A glutamate projects from a surface loop of the SCP2 sterol-binding domain-containing protein of Thermanaerothrix, within the site that the nanobody examined here is modelled to cover. All structures and binding effects below are computed estimates, which only experiment could confirm.

The target sequence is: MSENPTPACFDLVAMLAQRFDPAAARGQEGEIQFFFSGAESGACYLRMTKTACTFHLGEALYPKLTLRVDCDVWKAILRGELTWEKAMMERRFLATGSFPLLAQMPRIFKFG

The starting nanobody is: QVQLVESGGGLVQAGGSLRLSCAASGFSISGNAAAWYRQAPGKEREWVAAITAQLGTTRYADSVKGRFTISRDNAKNTVYLQMNSLKPEDTAVYYCNVYVMYWDSDPENYWGQGTQVTVSA

This is the structural model for those sequences.
């Protein structure tokens, strides 16, 4: 079997690491795990420290928050076609862990 | 209600092997990360091995790489630590840890009572 290409959703998560605002995060630390489903599936996570956020492939051991979402839904959220609040209310993704962190993600990572 | 019970410890000569078991009750280990820690007399508890929640990726402390293997059997709701090529330095109380993520709350760490492993020269 040949190598699987990196899902485009991973690039969007990596972009969030570049948008990380440590002041908005207010000292929160930990990992945010993403599991993408659909035609572009896979796992990646963000690691937040007090000053920085980095992107990683695979699975974090102790995530503070885990999101399971269809890759197309994730793309729609980041393109502004589905607001984060509406996606949360309609359960367009599944989340476990820290709901305060979940609710703050648009502010921390500057998306809509 | 959540309980972890370790077993399989004992006395073994250097170079020998032991298999530790950690039986979980009150929740399913499927979908939850698990780890083994150990504490030697007079020392801090230290991490030994871990297995991730969904993908089952394993990680090991440098001191045990190549000798220890963590695994789990979801059907038996049990986490294992296979310990080979044991050394006197591996003597410790071994603790099972399961990291459980709950809906709408902070994650919890659950610990077992520990099982003694003693490795004689």
């Amino acid at each position: 079997m040949s190598e699987n290409p990196t899902p485009a959703c991973f690039d969007l998560v990596a972009m969030l690491a570049q948008r990380f605002d440590p002041a908005a995060a207010r000292g929160q630390e930990g990992e945010i795990q993403f599991f993408f489903s659909g035609a572009e599936s896979g796992a990646c996570y963000l690691r937040m420290t007090k000053t920085a956020c980095t992107f990683h492939l695979g699975e974090a051991l102790y995530p503070k928050l885990t999101l399971r979402v269809d890759c197309d839904v994730w793309k729609a959220i980041l393109r502004g076609e589905l607001t984060w609040e509406k996606a949360m209310m309609e359960r367009r993704f599944l989340a476990t862990g820290s709901f305060p962190l979940l609710a703050q993600m648009p502010r921390i990572f500057k998306f809509g | 209600q959540v309980q972890l019970v370790e077993s399989g410890g004992g006395l073994v000569q250097a170079g020998g092997s032991l298999r530790l078991s950690c039986a979980a009750s009150g929740f399913s280990i499927s979908g939850n990360a698990a780890a083994w820690y150990r504490q030697a007399p007079g020392k801090e508890r230290e991490w030994v091995a871990a297995i991730t929640a969904q993908l089952g990726t394993t990680r090991y402390a440098d001191s045990v790489k190549g000798r220890f293997t963590i695994s789990r059997d979801n059907a038996k709701n049990t986490v294992y630590l296979q310990m080979n090529s044991l050394k006197p330095e591996d003597t410790a109380v071994y603790y099972c840890n399961v990291y459980v993520m709950y809906w709408d709350s902070d994650p919890e760490n659950y610990w077992g009572q520990g099982t003694q492993v003693t490795v004689s020269a």

Numbering is sequential along each chain and follows no antibody scheme. The glutamate is the target's E59, which faces CDR2. CDR3 reaches from the target's Y62 and P63 to its G97 and F99. Each mutant is built from, and compared with, the parent, meaning the best design so far.

The first mutant carries Y99L and Y102L in CDR3. Y99 packs against the target's Y62 and P63 and hydrogen-bonds to the P63 backbone, while Y102 pairs backbone to backbone with G97. The predicted hold on the target is far looser, and no reliable pose emerges. Leucine cannot supply the side-chain hydrogen bond of Y99, which may contribute.

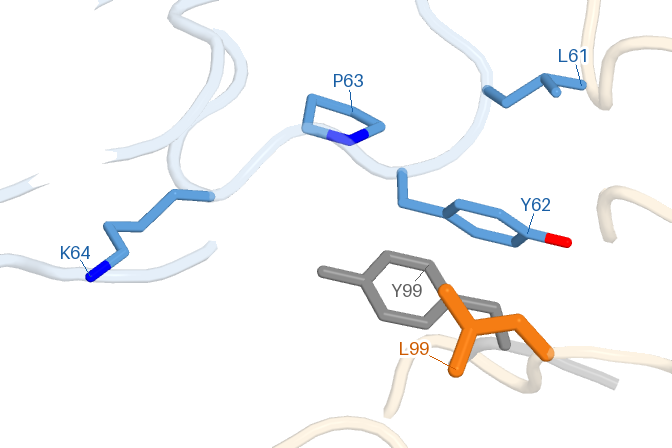
Y99L beside the target's Y62 and P63, with the old side chain gray, the new one orange and target residues blue. Here and below, any dashes link polar atoms that lie close in one sampled model; a bond that most other predictions lack is treated as absent in the text.

The next combines A35N in CDR1 with T52F in CDR2. A35 only grazes the target's Y62, whereas T52 hydrogen-bonds to E59 and packs against E59 and L61. Benchmarked against the parent, the mutant ranks lower for predicted binding. Its placement is uncertain, but phenylalanine plausibly puts a bulky ring where a hydroxyl suited the carboxylate.

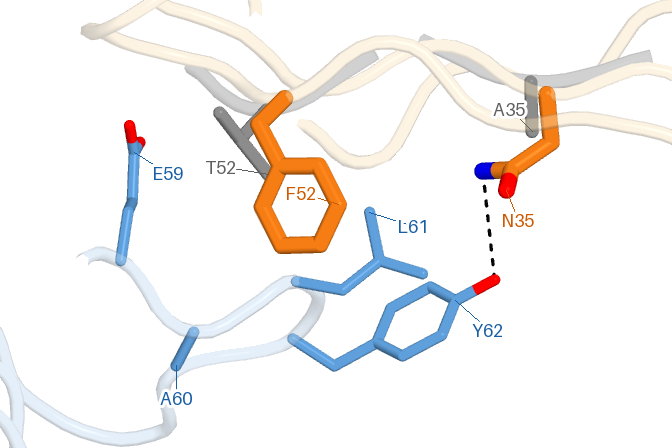
T52F and A35N near the target's E59, L61 and Y62.

L55P and S105G alter a CDR2 leucine that packs against the target's E59 and bonds to it through the backbone, and a CDR3 serine that brushes G97 and S98. Predicted binding worsens sharply, without a dependable pose. Proline has no amide hydrogen to donate and restricts the loop, so it may disturb the fit around E59.

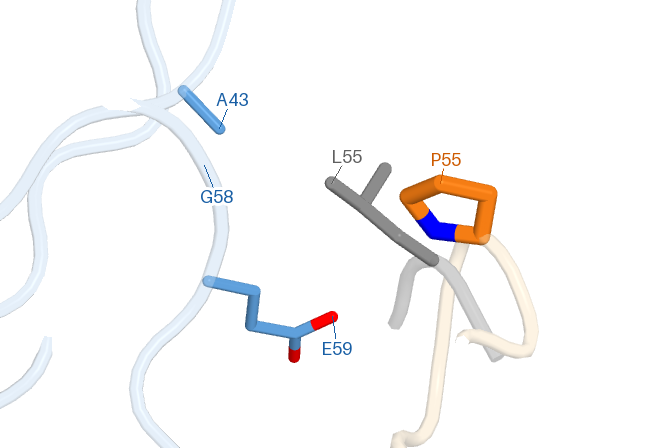
L55P, laid onto the parent's pose, beside the target's G58 and E59.

L55G revisits that leucine, together with D104S at a CDR3 aspartate resting on the target's F99. The modelled hold is much looser, and the complex is again poorly defined. Glycine keeps the amide but removes the side chain, hinting that packing or loop shape also matters here.

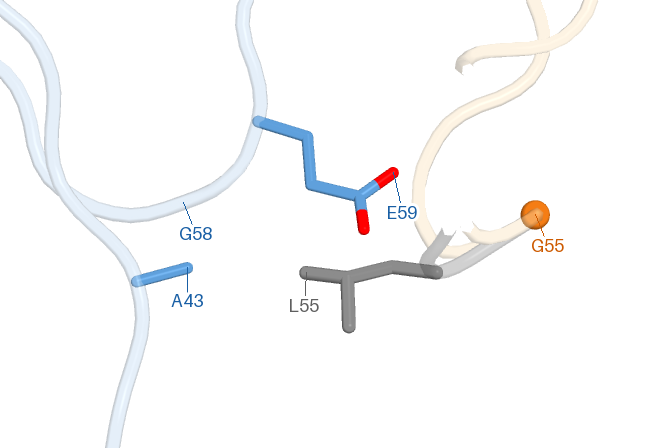
L55G beside the target's A43, G58 and E59.

Q54H is paired with W103F. Q54 packs against the target's F35 and E59, with a backbone bond to E59, and W103 lies across R91, A95, T96 and F99. This mutant ranks higher for predicted binding and becomes the parent. H54 preserves the glutamine's contacts and adds a hydrogen bond to the target's R68, while F103 retains only F99. A ring that can both pack and hydrogen-bond may suit this mixed surface, although neither replacement is tested alone.

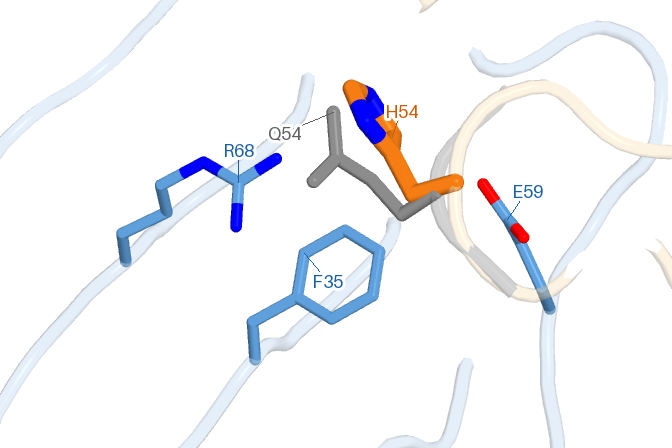
Q54H among the target's F35, E59 and R68.

L55K and R59Y both fall in CDR2. L55 rests on the target's E59, and the binder's R59 bonds to the E59 backbone and packs against L61, close to the like-charged target residue R47. Predicted binding worsens greatly, with no trustworthy pose. Offering E59 a lysine and removing a possible repulsion look attractive, but charge alone is apparently a poor guide.

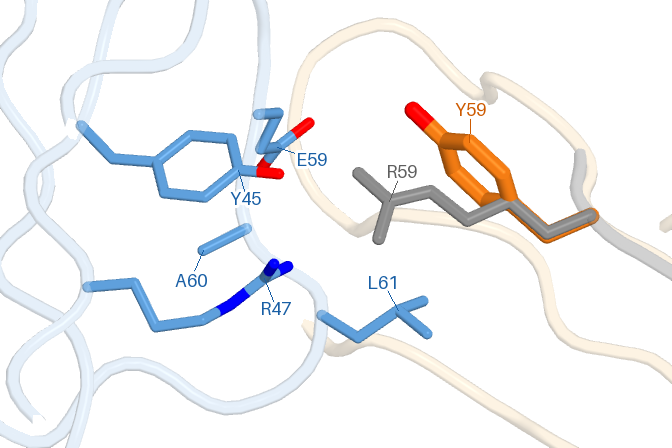
R59Y, laid onto the parent's pose, near the target's R47, E59 and L61.

T52S, M101Q and D104N come together next. T52 contacts the target's E59 and L61, M101 packs against P63, L65 and T96, and D104 touches F99. The computed hold is looser. Q101 hydrogen-bonds to T66, T96 and the backbones of P63 and K64, and N104 pairs with the G97 backbone. However, S52 loses L61, Q101 loses L65, and the binder's H54 and F103 no longer pack against E59 and F99, respectively. The new polar contacts seem not to repay the lost packing.

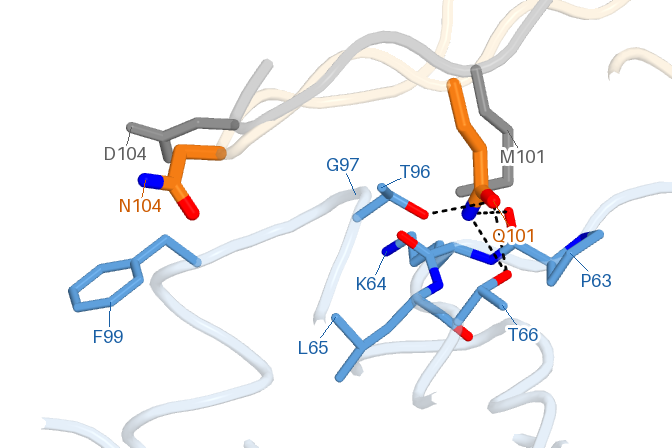
M101Q and D104N near the target's P63, T66, T96, G97 and F99.

Another mutant takes only T52S and D104N, at the same contacts with the target's E59, L61 and F99. Against the parent it ranks far lower for predicted binding and lacks a reliable pose. M101Q therefore appears to have softened the previous loss. The threonine methyl, absent in serine, may be needed against L61.

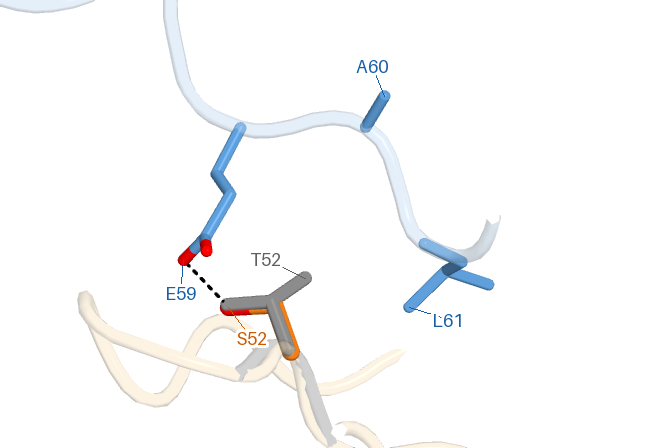
T52S beside the target's E59, A60 and L61.

Y99N and F103L replace the CDR3 rings that meet the target's Y62 and P63, and its F99, respectively. Predicted binding worsens. N99 still touches Y62 but loses P63 entirely. L103 trades F99 for T96 and a backbone bond with G97, while the binder's M101 leaves T96. Asparagine is probably too short to span the site as tyrosine does.

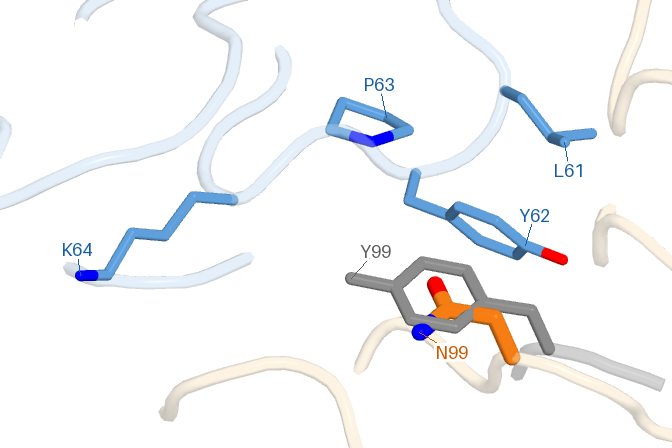
Y99N beside the target's Y62 and P63.

A50S, R59Y and Y99Q alter a CDR2 alanine packed against the target's L61, the arginine bonded to the E59 backbone, and the tyrosine over Y62 and P63. The predicted hold is far looser, and no pose is dependable. With several anchors changed at once, the cause cannot be assigned.

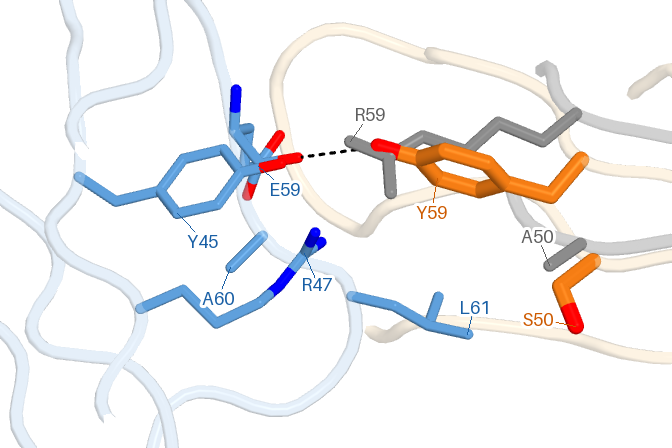
R59Y and A50S near the target's R47, E59 and L61.

A53Y, Y99L and D104L affect a CDR2 alanine whose backbone bonds to the target's E59, and the CDR3 contacts with Y62, P63 and F99. The mutant ranks far below the parent for predicted binding and cannot be placed reliably. Position 99 again lacks a ring, and tyrosine may also crowd CDR2.

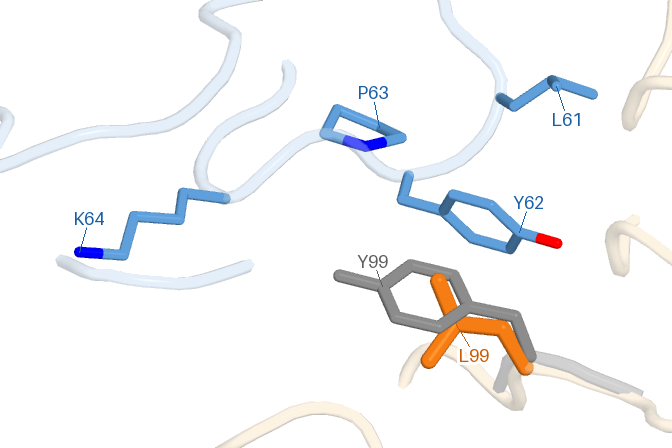
Y99L, laid onto the parent's pose, beside the target's Y62 and P63.

A33S changes a CDR1 alanine that scarcely reaches the target's L61, and Y99H changes the tyrosine over Y62 and P63. Predicted binding improves, and both replacements are carried forward. S33 packs against L61 and bonds to its backbone. H99 keeps the tyrosine's packing and its bond to the P63 backbone, probably because histidine is likewise a ring with a donor. Elsewhere, the binder's N97 gains a bond to Y62, F103 exchanges F99 for the G97 backbone, H54 stops packing against E59, and R59 is no longer near the target's R47. Credit cannot be divided between the replacements.

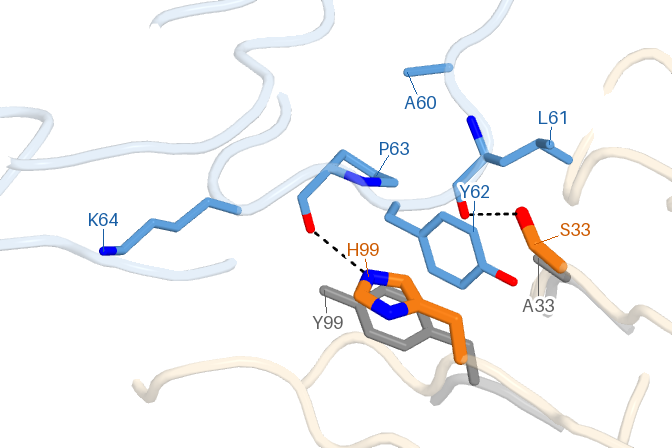
Y99H and A33S along the target's L61, Y62 and P63.

Y102Q and D104L concern the CDR3 residues that pair with the target's G97 and rest on its F99. The modelled hold is looser. Both contacts survive, and the binder's H54 and L55 gain packing against R68 and G58, but F103 loses its G97 bond. These contacts do not clearly explain the decline.

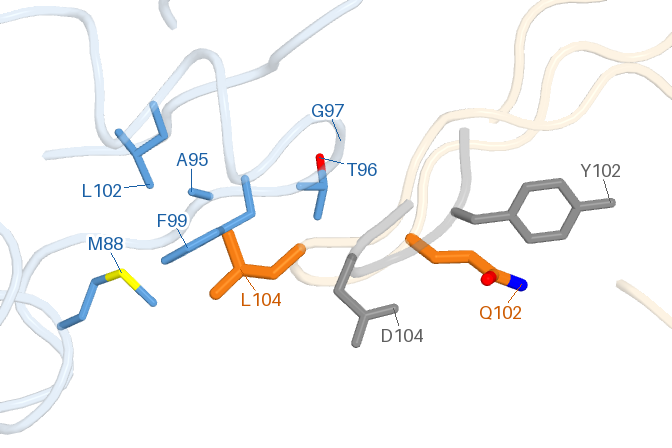
D104L and Y102Q near the target's T96, G97 and F99.

A53S, S105G and D106E follow. A53 and S105 bond through their backbones to the target's E59 and G97, respectively, and D106 barely reaches K64 and S98. The mutant ranks lower for predicted binding. Yet both backbone bonds persist, S53 adds a bond to E59, and E106 forms a salt bridge with K64 while bonding to and packing against S98. The contacts do not account for this, though glycine's flexibility and the cost of stripping water from polar groups might.

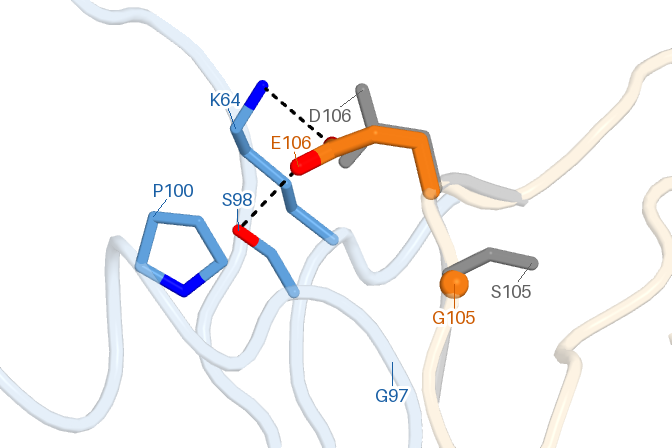
D106E and S105G near the target's K64, G97 and S98.

H54R, H99F and N109V alter the histidine among the target's F35, E59 and R68, the histidine over Y62 and P63, and a CDR3 asparagine grazing Y62. Predicted binding worsens markedly, with no settled pose. Arginine could repel the target's R68, and phenylalanine offers a ring without a donor for the P63 backbone.

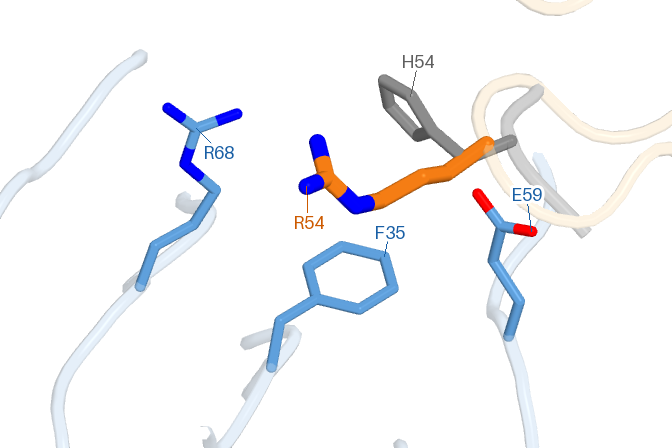
H54R among the target's F35, E59 and R68.

A50G, D104N and S105R change residues that respectively pack against the target's L61, rest on F99 and pair with G97. The computed hold is tighter, making this the new parent. G50 nearly leaves L61, and the framework's W47 now packs there, perhaps using the vacated room. N104 keeps F99 and gains a backbone bond with G97, R105 retains its own, and F103 returns from G97 to F99. Since D104N also appears in mutants predicted to be weaker, its value may depend on the accompanying replacements.

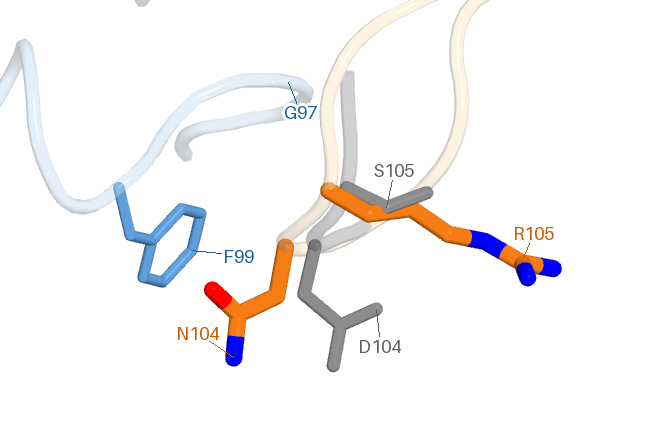
D104N and S105R beside the target's G97 and F99.

N104Q and R105Q replace those neighbours, both paired with the target's G97, with N104 also touching F99. The mutant ranks about equally for predicted binding, and the parent is retained. Q104 keeps F99 but loses G97, while Q105 keeps its backbone bond. The arginine's charge thus seems dispensable.

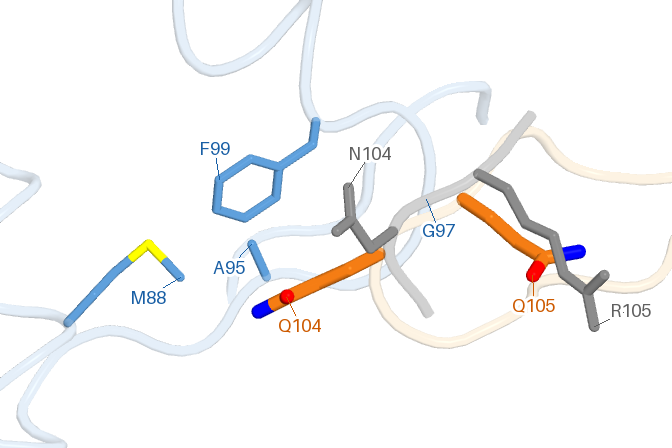
N104Q and R105Q beside the target's G97 and F99.

A53W and R59Y alter CDR2 residues that both hydrogen-bond to the target's E59. Predicted binding worsens greatly. Both bonds remain, W53 packs against F35 and Y59 against L61, but the binder's H54 loses a bond to E59. The added bulk may distort CDR2, although that single loss hardly explains so large a decline.

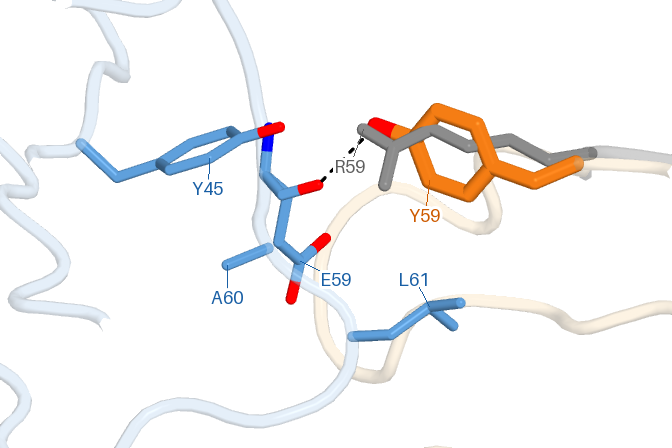
R59Y near the target's Y45, E59 and L61.

The best design overall carries A33S, A50G, Q54H, Y99H, W103F, D104N and S105R. It ranks far above the start for predicted binding, with a confidently modelled interface.

Its sequence is: QVQLVESGGGLVQAGGSLRLSCAASGFSISGNSAAWYRQAPGKEREWVAGITAHLGTTRYADSVKGRFTISRDNAKNTVYLQMNSLKPEDTAVYYCNVHVMYFNRDPENYWGQGTQVTVSA

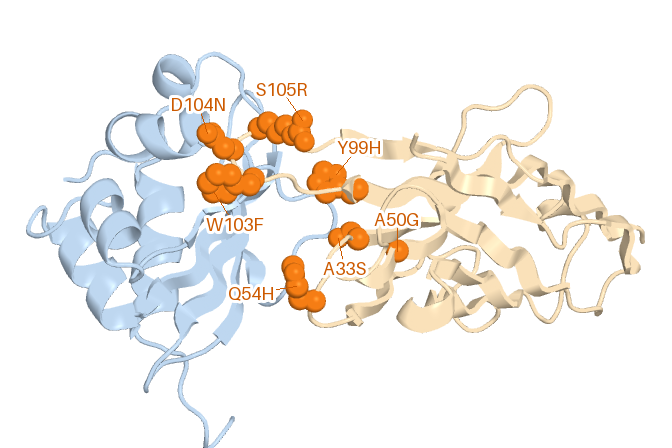
The final complex, with the target pale blue, the binder pale orange and side chains that differ from the start as orange spheres.

The predictions favor a binder that surrounds the target's E59 with hydrogen bonds from a compact CDR2: threonine at 52, alanine at 53, leucine at 55 and arginine at 59, with histidine at 54 also reaching F35 and R68. The target's L61 suits a small hydroxyl at binder position 33 and, apparently, a glycine at 50 that leaves room for W47. Its Y62 and P63 favor a ring with a hydrogen-bond donor at 99, supported by the binder's Y37, N97 and M101. CDR3 should pair its backbone with the target's G97 and pack against F99, as with phenylalanine at 103 and a neutral amide at 104, while 105 accepts arginine or glutamine.

Because replacements are always tested in combination, the cautions are inferences. The predictions argue against large aromatics at binder positions 52, 53 and 59, against exchanging L55, and against giving up either the ring or the donor at 99. They also discourage trading close packing for extra polar contacts, which do not by themselves ensure tighter predicted binding.